# A nanobody against a molybdopterin synthase sulfur carrier subunit

The target was the molybdopterin synthase sulfur carrier subunit from Chloroflexota.

Target sequence: MDAQTHTLTIRLFANLKEKAGTDCLTLEVPLTCTVNGLRTRLKHDYPAIAFQLNKVLYTVNGGQVFISDEVLPLNSEVSILPPFGGG

Starting nanobody, numbered sequentially along the chain: EVQLVESGGGLVQPGGSLRLSCAASDYISSLVLIGWYRQAPGKGREFVAAIIMGIGIFYADSVKGRFTISRDNSKNTVYLQMNSLRAEDTAVYYCAAAKVGDDIEPYWGQGTQVTVSS

Folding the sequences together gives this model.
């Protein structure tokens, strides 16, 4: 095993869902993947939502709201919430 | 430059209640998030509760049913009503806000100590 990974389940809502063409993604990421790492990966894999991903909030396992760069819990479900205050 | 000033912390017995306040320098309606995080000694900062504007109210599982977040627009203040307090709720409680700039910009208060002890 060259690198250890885990699976994130990503839930997309509103205009993110529409532009990505799906409401749910699964990604294999390094165990050290952070919120910023996830954002970078999603911008690369889904360029249609790349601009929106600068201005979103992340919730983890339906209850934790991250506003700082944090390591994502093992095998977590991450919801990406577009805020309504962005221009 | 969102300034956040917490108050209302203190010492309370298990089963007791406290109400924390956070006064914000910007109108709360201009923020994408305002809420509460806490940090116990030797632990990382953890989410407690937040209002995400246009979306709703979120609580950590450990406080759901015991804590209530609310706001008073006339005072530009957010509150955390903490009931049925337990020893494990002992922590410094931080008011936090997020604003949209080029990206999501977080702001933190200085914190208020809550100690639950018999």
């Amino acid at each position: 095993m060259d690198a250890q990974t885990h699976t994130l389940t990503i839930r997309l809502f509103a205009n993110l869902k529409e532009k990505a063409g799906t409401d749910c993604l699964t990604l294999e990421v390094p165990l050290t993947c952070t919120v910023n790492g996830l954002r970078t990966r999603l911008k690369h894999d889904y360029p249609a939502i790349a601009f929106q991903l600068n201005k979103v909030l992340y919730t983890v396992n339906g209850g934790q709201v991250f506003i700082s760069d944090e390591v994502l819990p093992l095998n977590s479900e991450v919801s990406i919430l577009p805020p309504f205050g962005g221009g | 430059e969102v300034q956040l000033v917490e108050s209302g912390g203190g010492l309370v017995q298990p089963g007791g209640s406290l109400r924390l306040s956070c006064a914000a320098s910007d109108y709360i309606s201009s923020l994408v998030l305002i809420g509460w995080y806490r940090q116990a000694p030797g632990k990382g900062r953890e989410f407690v509760a937040a209002i995400i504007m246009g979306i709703g109210i979120f609580y950590a599982d450990s406080v759901k049913g015991r804590f209530t977040i609310s706001r008073d627009n006339s005072k530009n203040t957010v509150y955390l009503q903490m009931n049925s307090l337990r020893a494990e709720d002992t922590a410094v409680y931080y008011c936090a806000a997020a604003k949209v700039g080029d990206d999501i910009e977080p702001y933190w208060g200085q914190g208020t100590q809550v100690t639950v002890s018999s």

All structures here were modelled, and every gain or loss came from comparing predicted interfaces, with nothing measured in the laboratory.

## The binder's loops and the target's strands

The first step, p.Gly101Ser in CDR3, gave a large predicted loss. The backbone of Gly101 had hydrogen-bonded to target Lys55, and the serine variant could not be placed reliably on the target. Glycine allows backbone angles that other residues find costly, so the loop may have needed it to present that bond. The starting design remained the baseline.

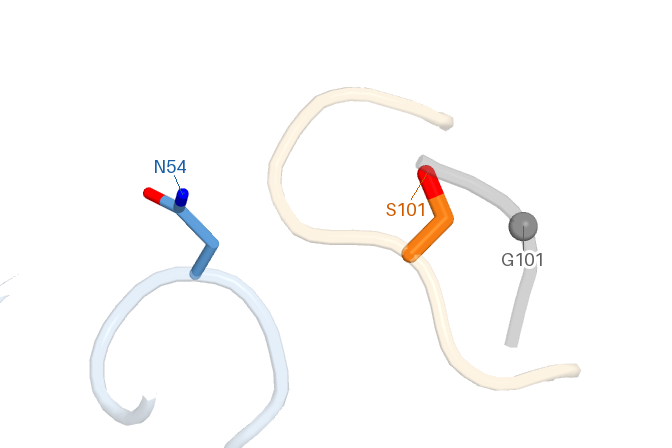
The p.Gly101Ser variant is laid onto the baseline pose near target Asn54, with the old residue gray, the new one orange and the target blue. These views use one predicted model apiece and draw its polar contacts as dashes; only those that persist from model to model count as bonds in the text.

Combining p.Leu33Ile in CDR1 with p.Phe58Trp in CDR2 produced a large predicted loss. Leu33 had rested against target Leu57 and Ile67, and Phe58 against target Thr59 and Val65; afterwards the binding mode was uncertain. Either isoleucine's branch near the backbone or tryptophan's larger ring could have spoiled the fit to this mostly nonpolar surface.

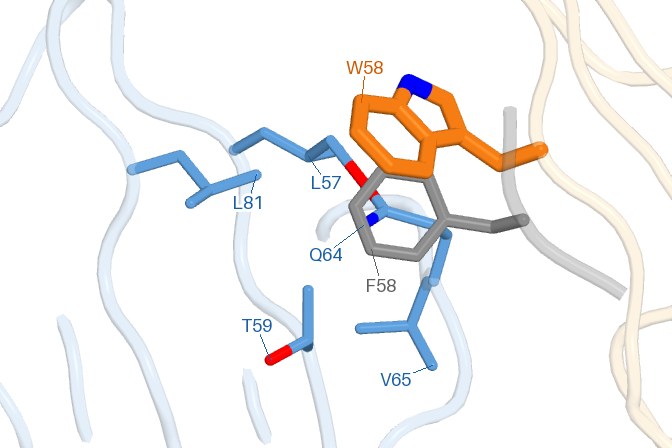
The p.Phe58Trp mutation is shown with target Leu57, Thr59, Gln64, Val65 and Leu81.

In CDR1, p.Val32Thr alone caused a large predicted loss. Val32 had leaned on target Pro83, and the variant had no dependable docking position. Threonine is nearly the shape of valine but swaps a methyl for a hydroxyl, suggesting that polarity was unwelcome beside the proline ring.

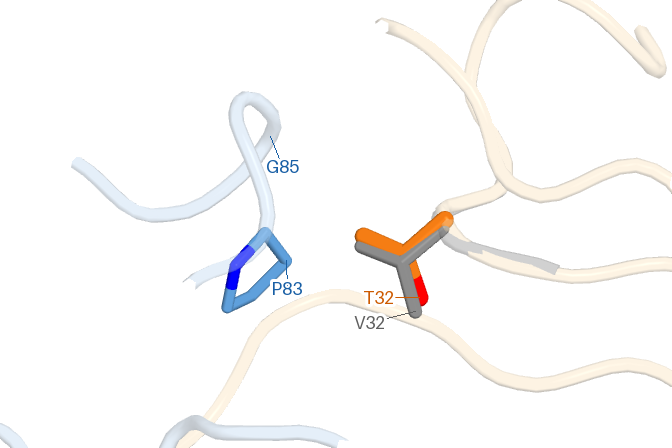
The p.Val32Thr variant is superimposed on the baseline pose beside target Pro83 and Gly85.

The next step paired p.Phe58Val with p.Ala97Gly in CDR3, for a predicted loss. Val58 made no consistent contact where phenylalanine had covered target Thr59 and Val65, and the binder's framework Phe47 lost touch with target Gly63. Position 97 only grazed target Ile67 in either form. Valine was probably too short to reach the strands, although the added glycine might also have loosened CDR3.

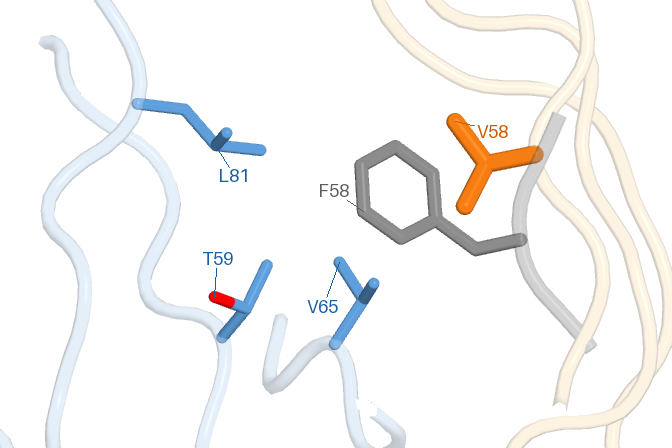
Target Thr59, Val65 and Leu81 are drawn around p.Phe58Val.

## Around target Ile67 and Val65

Near the end of CDR3, p.Pro106Val brought a large predicted gain. Both proline and valine lay against target Ile67, while the binder's Leu33 eased away from that residue, so the contacts alone did not explain the improvement. Valine may have fitted the isoleucine better, or removing the proline ring may have let the backbone relax. This variant became the baseline.

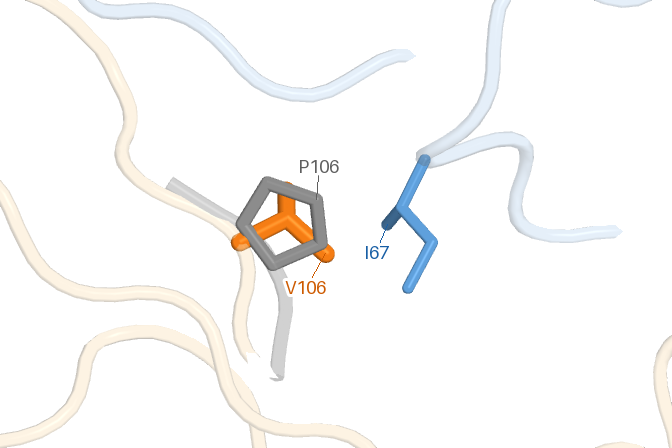
The p.Pro106Val mutation is shown beside target Ile67.

On that background, p.Ser30Trp in CDR1 together with p.Phe58His gave a large predicted loss. Position 30 had no lasting contact before or after, and His58 kept target Val65 but lost Thr59. Elsewhere, binder Tyr37 met target Glu70, binder Arg45 formed a salt bridge with target Asp69, and binder Asp103 hydrogen-bonded to target Asn54. Meanwhile, binder Val32, Ile52 and Val100 let go of target Pro83, Leu57 and Lys55, respectively. The new polar interactions apparently did not make up for the lost packing.

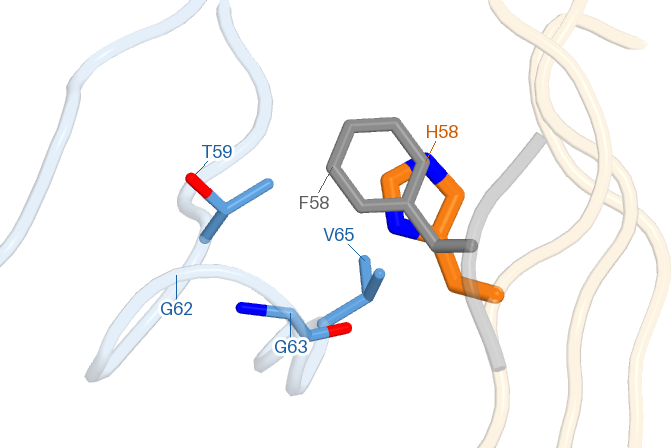
The p.Phe58His mutation appears with target Thr59, Gly62, Gly63 and Val65.

Introducing p.Val32Ala and p.Phe58Ser led to a large predicted loss. The old side chains had touched target Pro83 and the Thr59–Val65 patch, respectively, and with both shortened no convincing complex emerged. Replacing an aromatic ring with a small hydroxyl group seemed the harsher change, but this step could not separate the two.

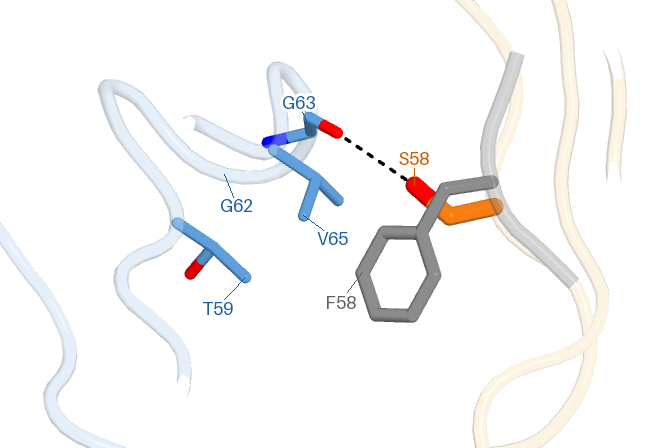
Target Thr59, Gly62, Gly63 and Val65 are shown near p.Phe58Ser.

With p.Leu33Pro in CDR1 and p.Tyr59Asn in CDR2, the result was a large predicted loss. Leu33 had contacted target Leu57, whereas binder Tyr59 had only brushed target Gly63. The variant's placement was unreliable. Proline removes a backbone hydrogen-bond donor and could have distorted the end of CDR1, though losing the tyrosine might also have unsettled the nanobody.

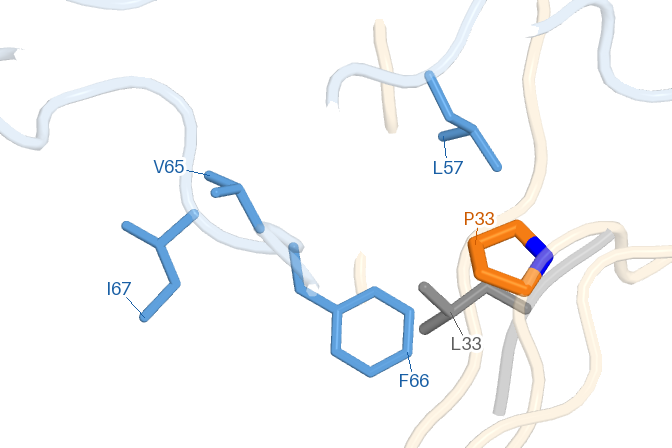
The p.Leu33Pro mutation is drawn with target Leu57, Val65, Phe66 and Ile67.

Two CDR3 mutations, p.Ala96Val and p.Val100Leu, together produced a large predicted loss. Val96 pressed against target Ile67, which alanine had scarcely reached, and Leu100 retained the contact with target Lys55. These contacts offered no clear reason for the loss. Adding hydrophobic bulk was evidently not enough to improve the design.

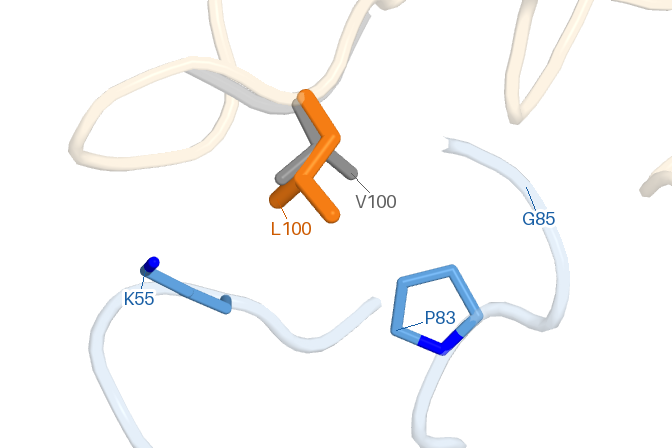
The p.Val100Leu mutation is shown with target Lys55, Pro83 and Gly85.

Another step joined p.Leu33Ile to p.Phe58Ile and returned a large predicted loss. In the baseline, Leu33 met target Leu57 and Phe58 spanned target Thr59 and Val65; the double mutant had no well-defined orientation. Both sites stayed hydrophobic, which suggested that side-chain shape mattered at one or both.

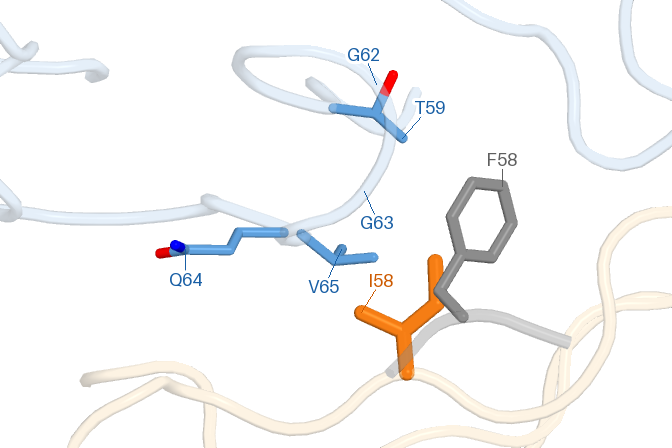
Target Thr59, Gly62, Gly63, Gln64 and Val65 are drawn beside p.Phe58Ile.

The CDR3 pair p.Ala98Trp and p.Val106Met resulted in a large predicted loss. Ala98 had made no stable target contact, while Val106 had sat against target Ile67. The new complex was too uncertain to interpret. Tryptophan may have crowded the base of the loop, or the longer, more flexible methionine may have fitted less snugly than valine.

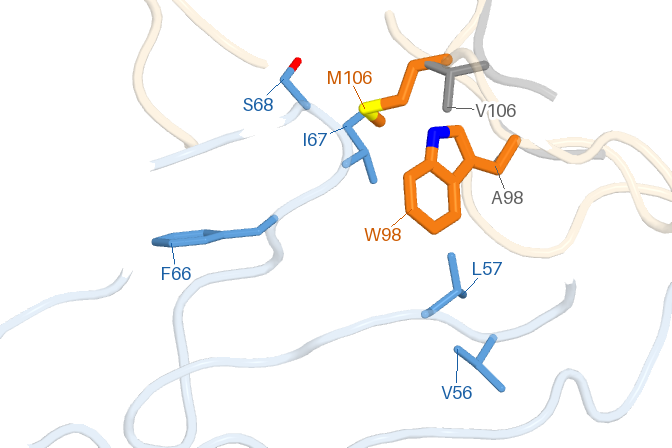
The variant with p.Ala98Trp and p.Val106Met is laid onto the baseline pose near target Val56, Leu57, Phe66, Ile67 and Ser68.

## From target Leu57 to the C-terminal tail

The CDR2 mutation p.Ile52Asn gave a large predicted loss. Ile52 had nestled against target Leu57 and Val65, and with asparagine the nanobody found no trustworthy position. An amide buried between these aliphatic side chains would give up water without gaining hydrogen-bond partners from them, a likely source of the penalty.

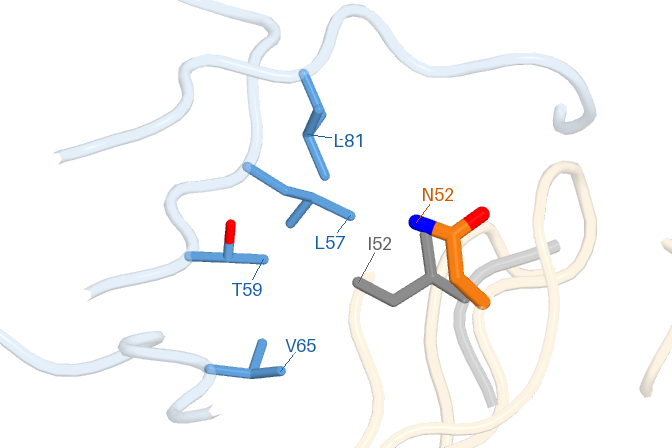
The p.Ile52Asn variant is superimposed on the baseline pose with target Leu57, Thr59, Val65 and Leu81.

Combining p.Val32Ala with p.Ile52Leu yielded a predicted gain. Leu52 preserved the hydrophobic contacts with target Leu57 and Val65. Ala32 lay against target Phe84, whereas valine had met Pro83, and binder Met53 also came against that phenylalanine. The smaller alanine may have made room for the target's tail to settle between CDR1 and CDR2, but neither mutation was tested alone. Both joined Val106 in the new baseline.

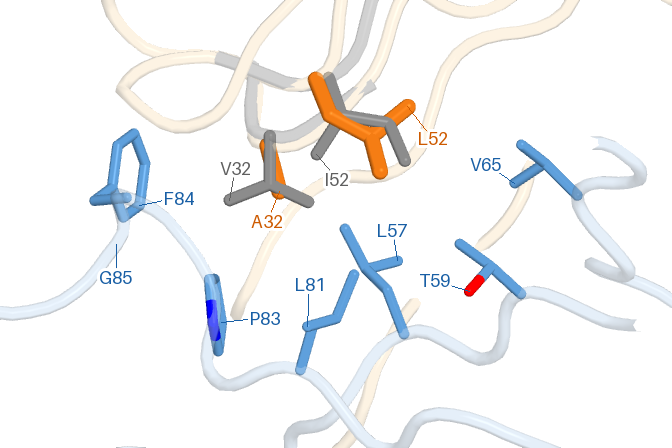
The p.Ile52Leu and p.Val32Ala mutations are shown with target Leu57, Val65, Pro83, Phe84 and nearby residues.

Next came p.Leu33Trp in CDR1 with p.Ile55Phe in CDR2, and a large predicted loss followed. Leu33 by now only skimmed target Val65 and Ile67, while Ile55 rested on target Leu81 and Gly85. No reliable arrangement was found for the variant. One or both aromatic rings may have been too bulky, since a light contact need not mean spare room.

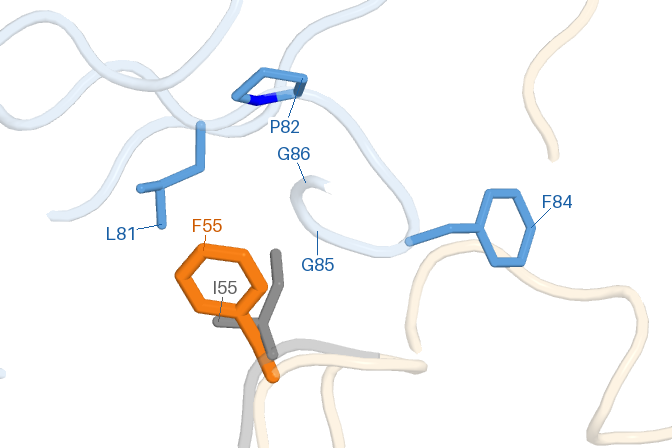
The variant carrying p.Ile55Phe is laid onto the baseline pose beside target Leu81, Pro82, Phe84, Gly85 and Gly86.

In CDR3, p.Ala96Glu plus p.Ile104Tyr caused a large predicted loss. Ile104 had lain along target Lys55 and Val56, with a main-chain hydrogen bond to the backbone of target Asn54, and Ala96 had been at the fringe of target Ile67. How the variant would dock was unclear. A charge near that hydrophobic patch, or a tyrosine ring displacing the loop, could each have been responsible.

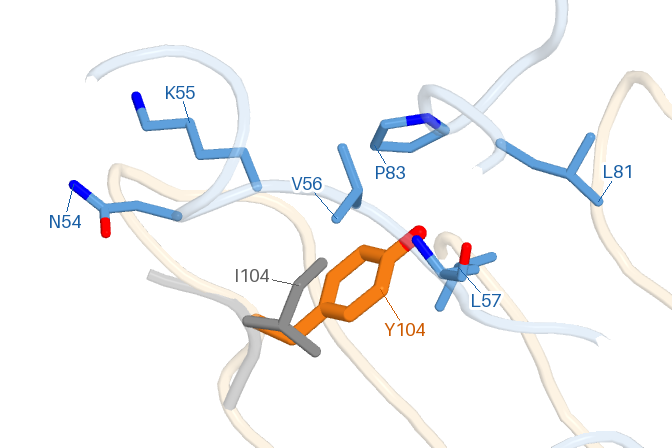
The variant carrying p.Ile104Tyr is overlaid on the baseline pose with target Asn54, Lys55, Val56, Leu57, Leu81 and Pro83.

The step that made p.Leu31Ile in CDR1 and p.Leu52Thr in CDR2 ended in a large predicted loss. Leu31 had made only glancing contact with target Phe84, whereas Leu52 had covered target Leu57 and Val65. The variant could not be positioned with confidence. Threonine's smaller, more polar side chain was the likelier cause, in keeping with the asparagine result, though a contribution from Ile31 remained possible.

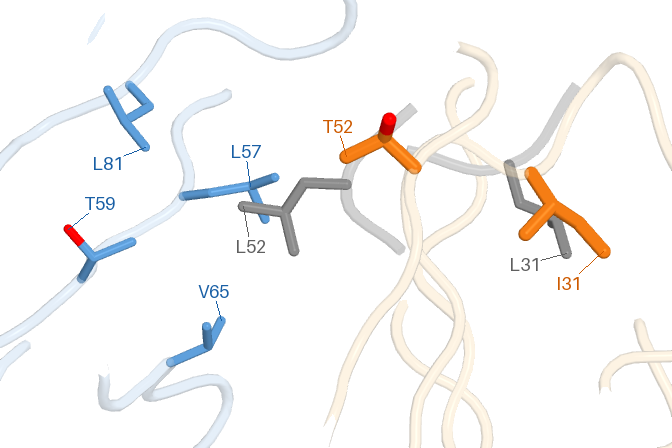
The variant with p.Leu52Thr and p.Leu31Ile is laid onto the baseline pose near target Leu57, Thr59, Val65 and Leu81.

For p.Gly54Ile in CDR2, the predicted loss was large. Glycine had just reached target Phe84 and Gly85. Isoleucine engaged that phenylalanine, but binder Met53 lost its own contact with it. Binder Phe58 replaced Phe47 against target Gly63, and binder Asp103 met target Asn54, while the Gly101 backbone bond to target Lys55 disappeared. The added side chain seemed to compete with its neighbor and shift the wider interface.

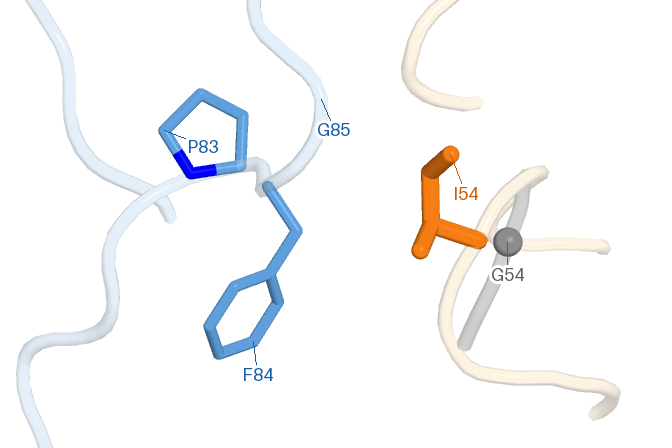
The p.Gly54Ile mutation is shown with target Pro83, Phe84 and Gly85, with the baseline binder laid onto the variant's pose.

At the adjacent position, p.Ile55Ala produced a large predicted loss. Isoleucine had contacted target Leu81 and Gly85, but alanine hardly reached the leucine, and binder Gly101 again lost its hydrogen bond to target Lys55. This suggested that a substantial hydrophobic side chain here helped hold the whole nanobody in register.

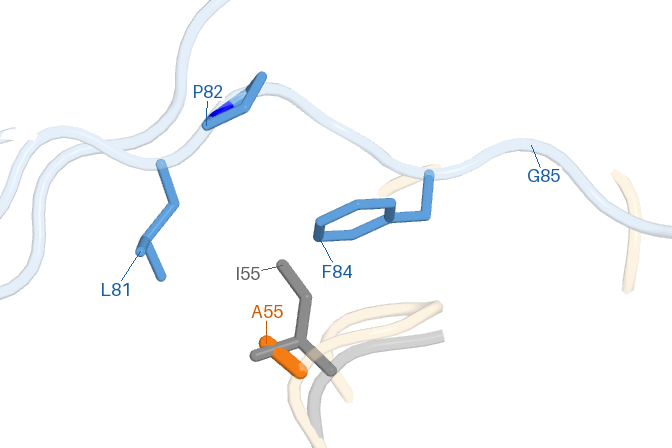
Target Leu81, Pro82, Phe84 and Gly85 are drawn around p.Ile55Ala.

## CDR3 beside target Asn54

The CDR3 mutation p.Asp103Tyr left the prediction essentially unchanged. Aspartate had lightly touched target Asn54 and Lys55, and tyrosine settled against the asparagine. Neither the lost charge nor the added ring appeared to count for much, as might be expected at an exposed rim. The baseline kept Asp103.

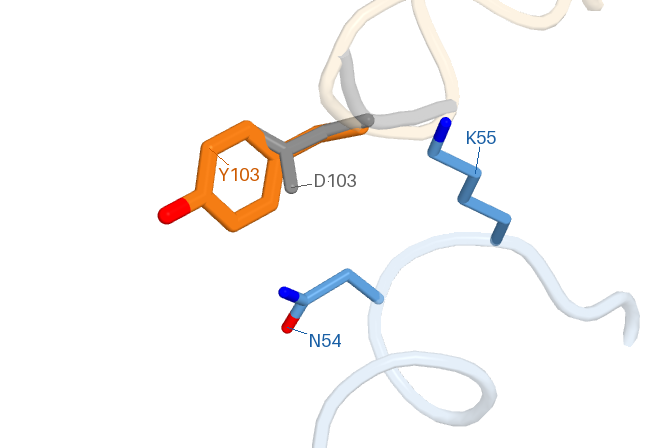
The p.Asp103Tyr mutation is shown beside target Asn54 and Lys55.

## What this target wants from a binder

The best design carried p.Val32Ala, p.Ile52Leu and p.Pro106Val. It showed a large predicted gain over the start, and its interface was modelled with confidence.

Final sequence: EVQLVESGGGLVQPGGSLRLSCAASDYISSLALIGWYRQAPGKGREFVAAILMGIGIFYADSVKGRFTISRDNSKNTVYLQMNSLRAEDTAVYYCAAAKVGDDIEVYWGQGTQVTVSS

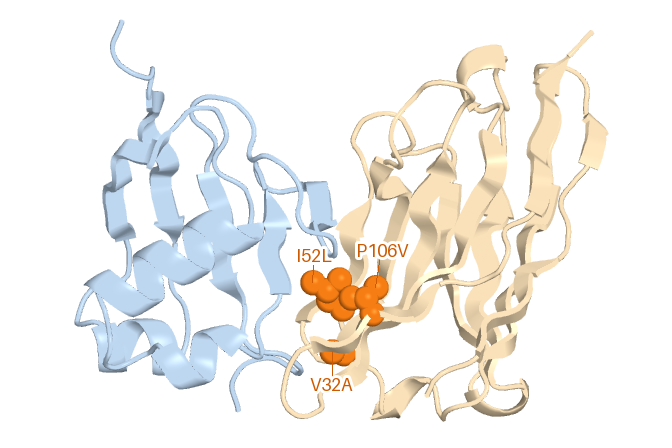
The whole final complex is shown with the target pale blue, the binder pale orange and the side chains that differ from the start as orange spheres.

The predictions favored closely fitted hydrophobic side chains over the target's strands. Binder Leu52 covered target Leu57 and Val65, and binder Phe58 covered target Thr59 and Val65. Every replacement of Phe58 came with a predicted loss, although each was accompanied by another mutation. The framework also contributed, through residues that were never varied: Phe47 lay across target Gly63 to Val65, Tyr37 hydrogen-bonded to the backbone of target Val65, and Tyr37 and Trp108 flanked target Ile67. Against that isoleucine, valine was strongly preferred to proline at binder position 106.

Along the target's tail, the favored arrangement put binder Ala32 and Met53 against target Phe84, with a backbone hydrogen bond between the methionine and the phenylalanine. It kept glycine at binder position 54 and a full-sized aliphatic residue, Ile55, against target Leu81 and Gly85. In CDR3, it retained Gly101 and Ile104 for backbone hydrogen bonds to target Lys55 and Asn54, with binder Val100 and Ile104 providing nonpolar contact around the lysine.

The predictions argued against polar residues at binder positions 32 and 52, added side chains at Gly54 and Gly101, and trimming Ile55. Less directly, because the mutations came in pairs, they discouraged replacing Leu33 or enlarging Ala96 and Ala98. Overall, they favored modest nonpolar adjustments that preserved the backbone hydrogen bonds.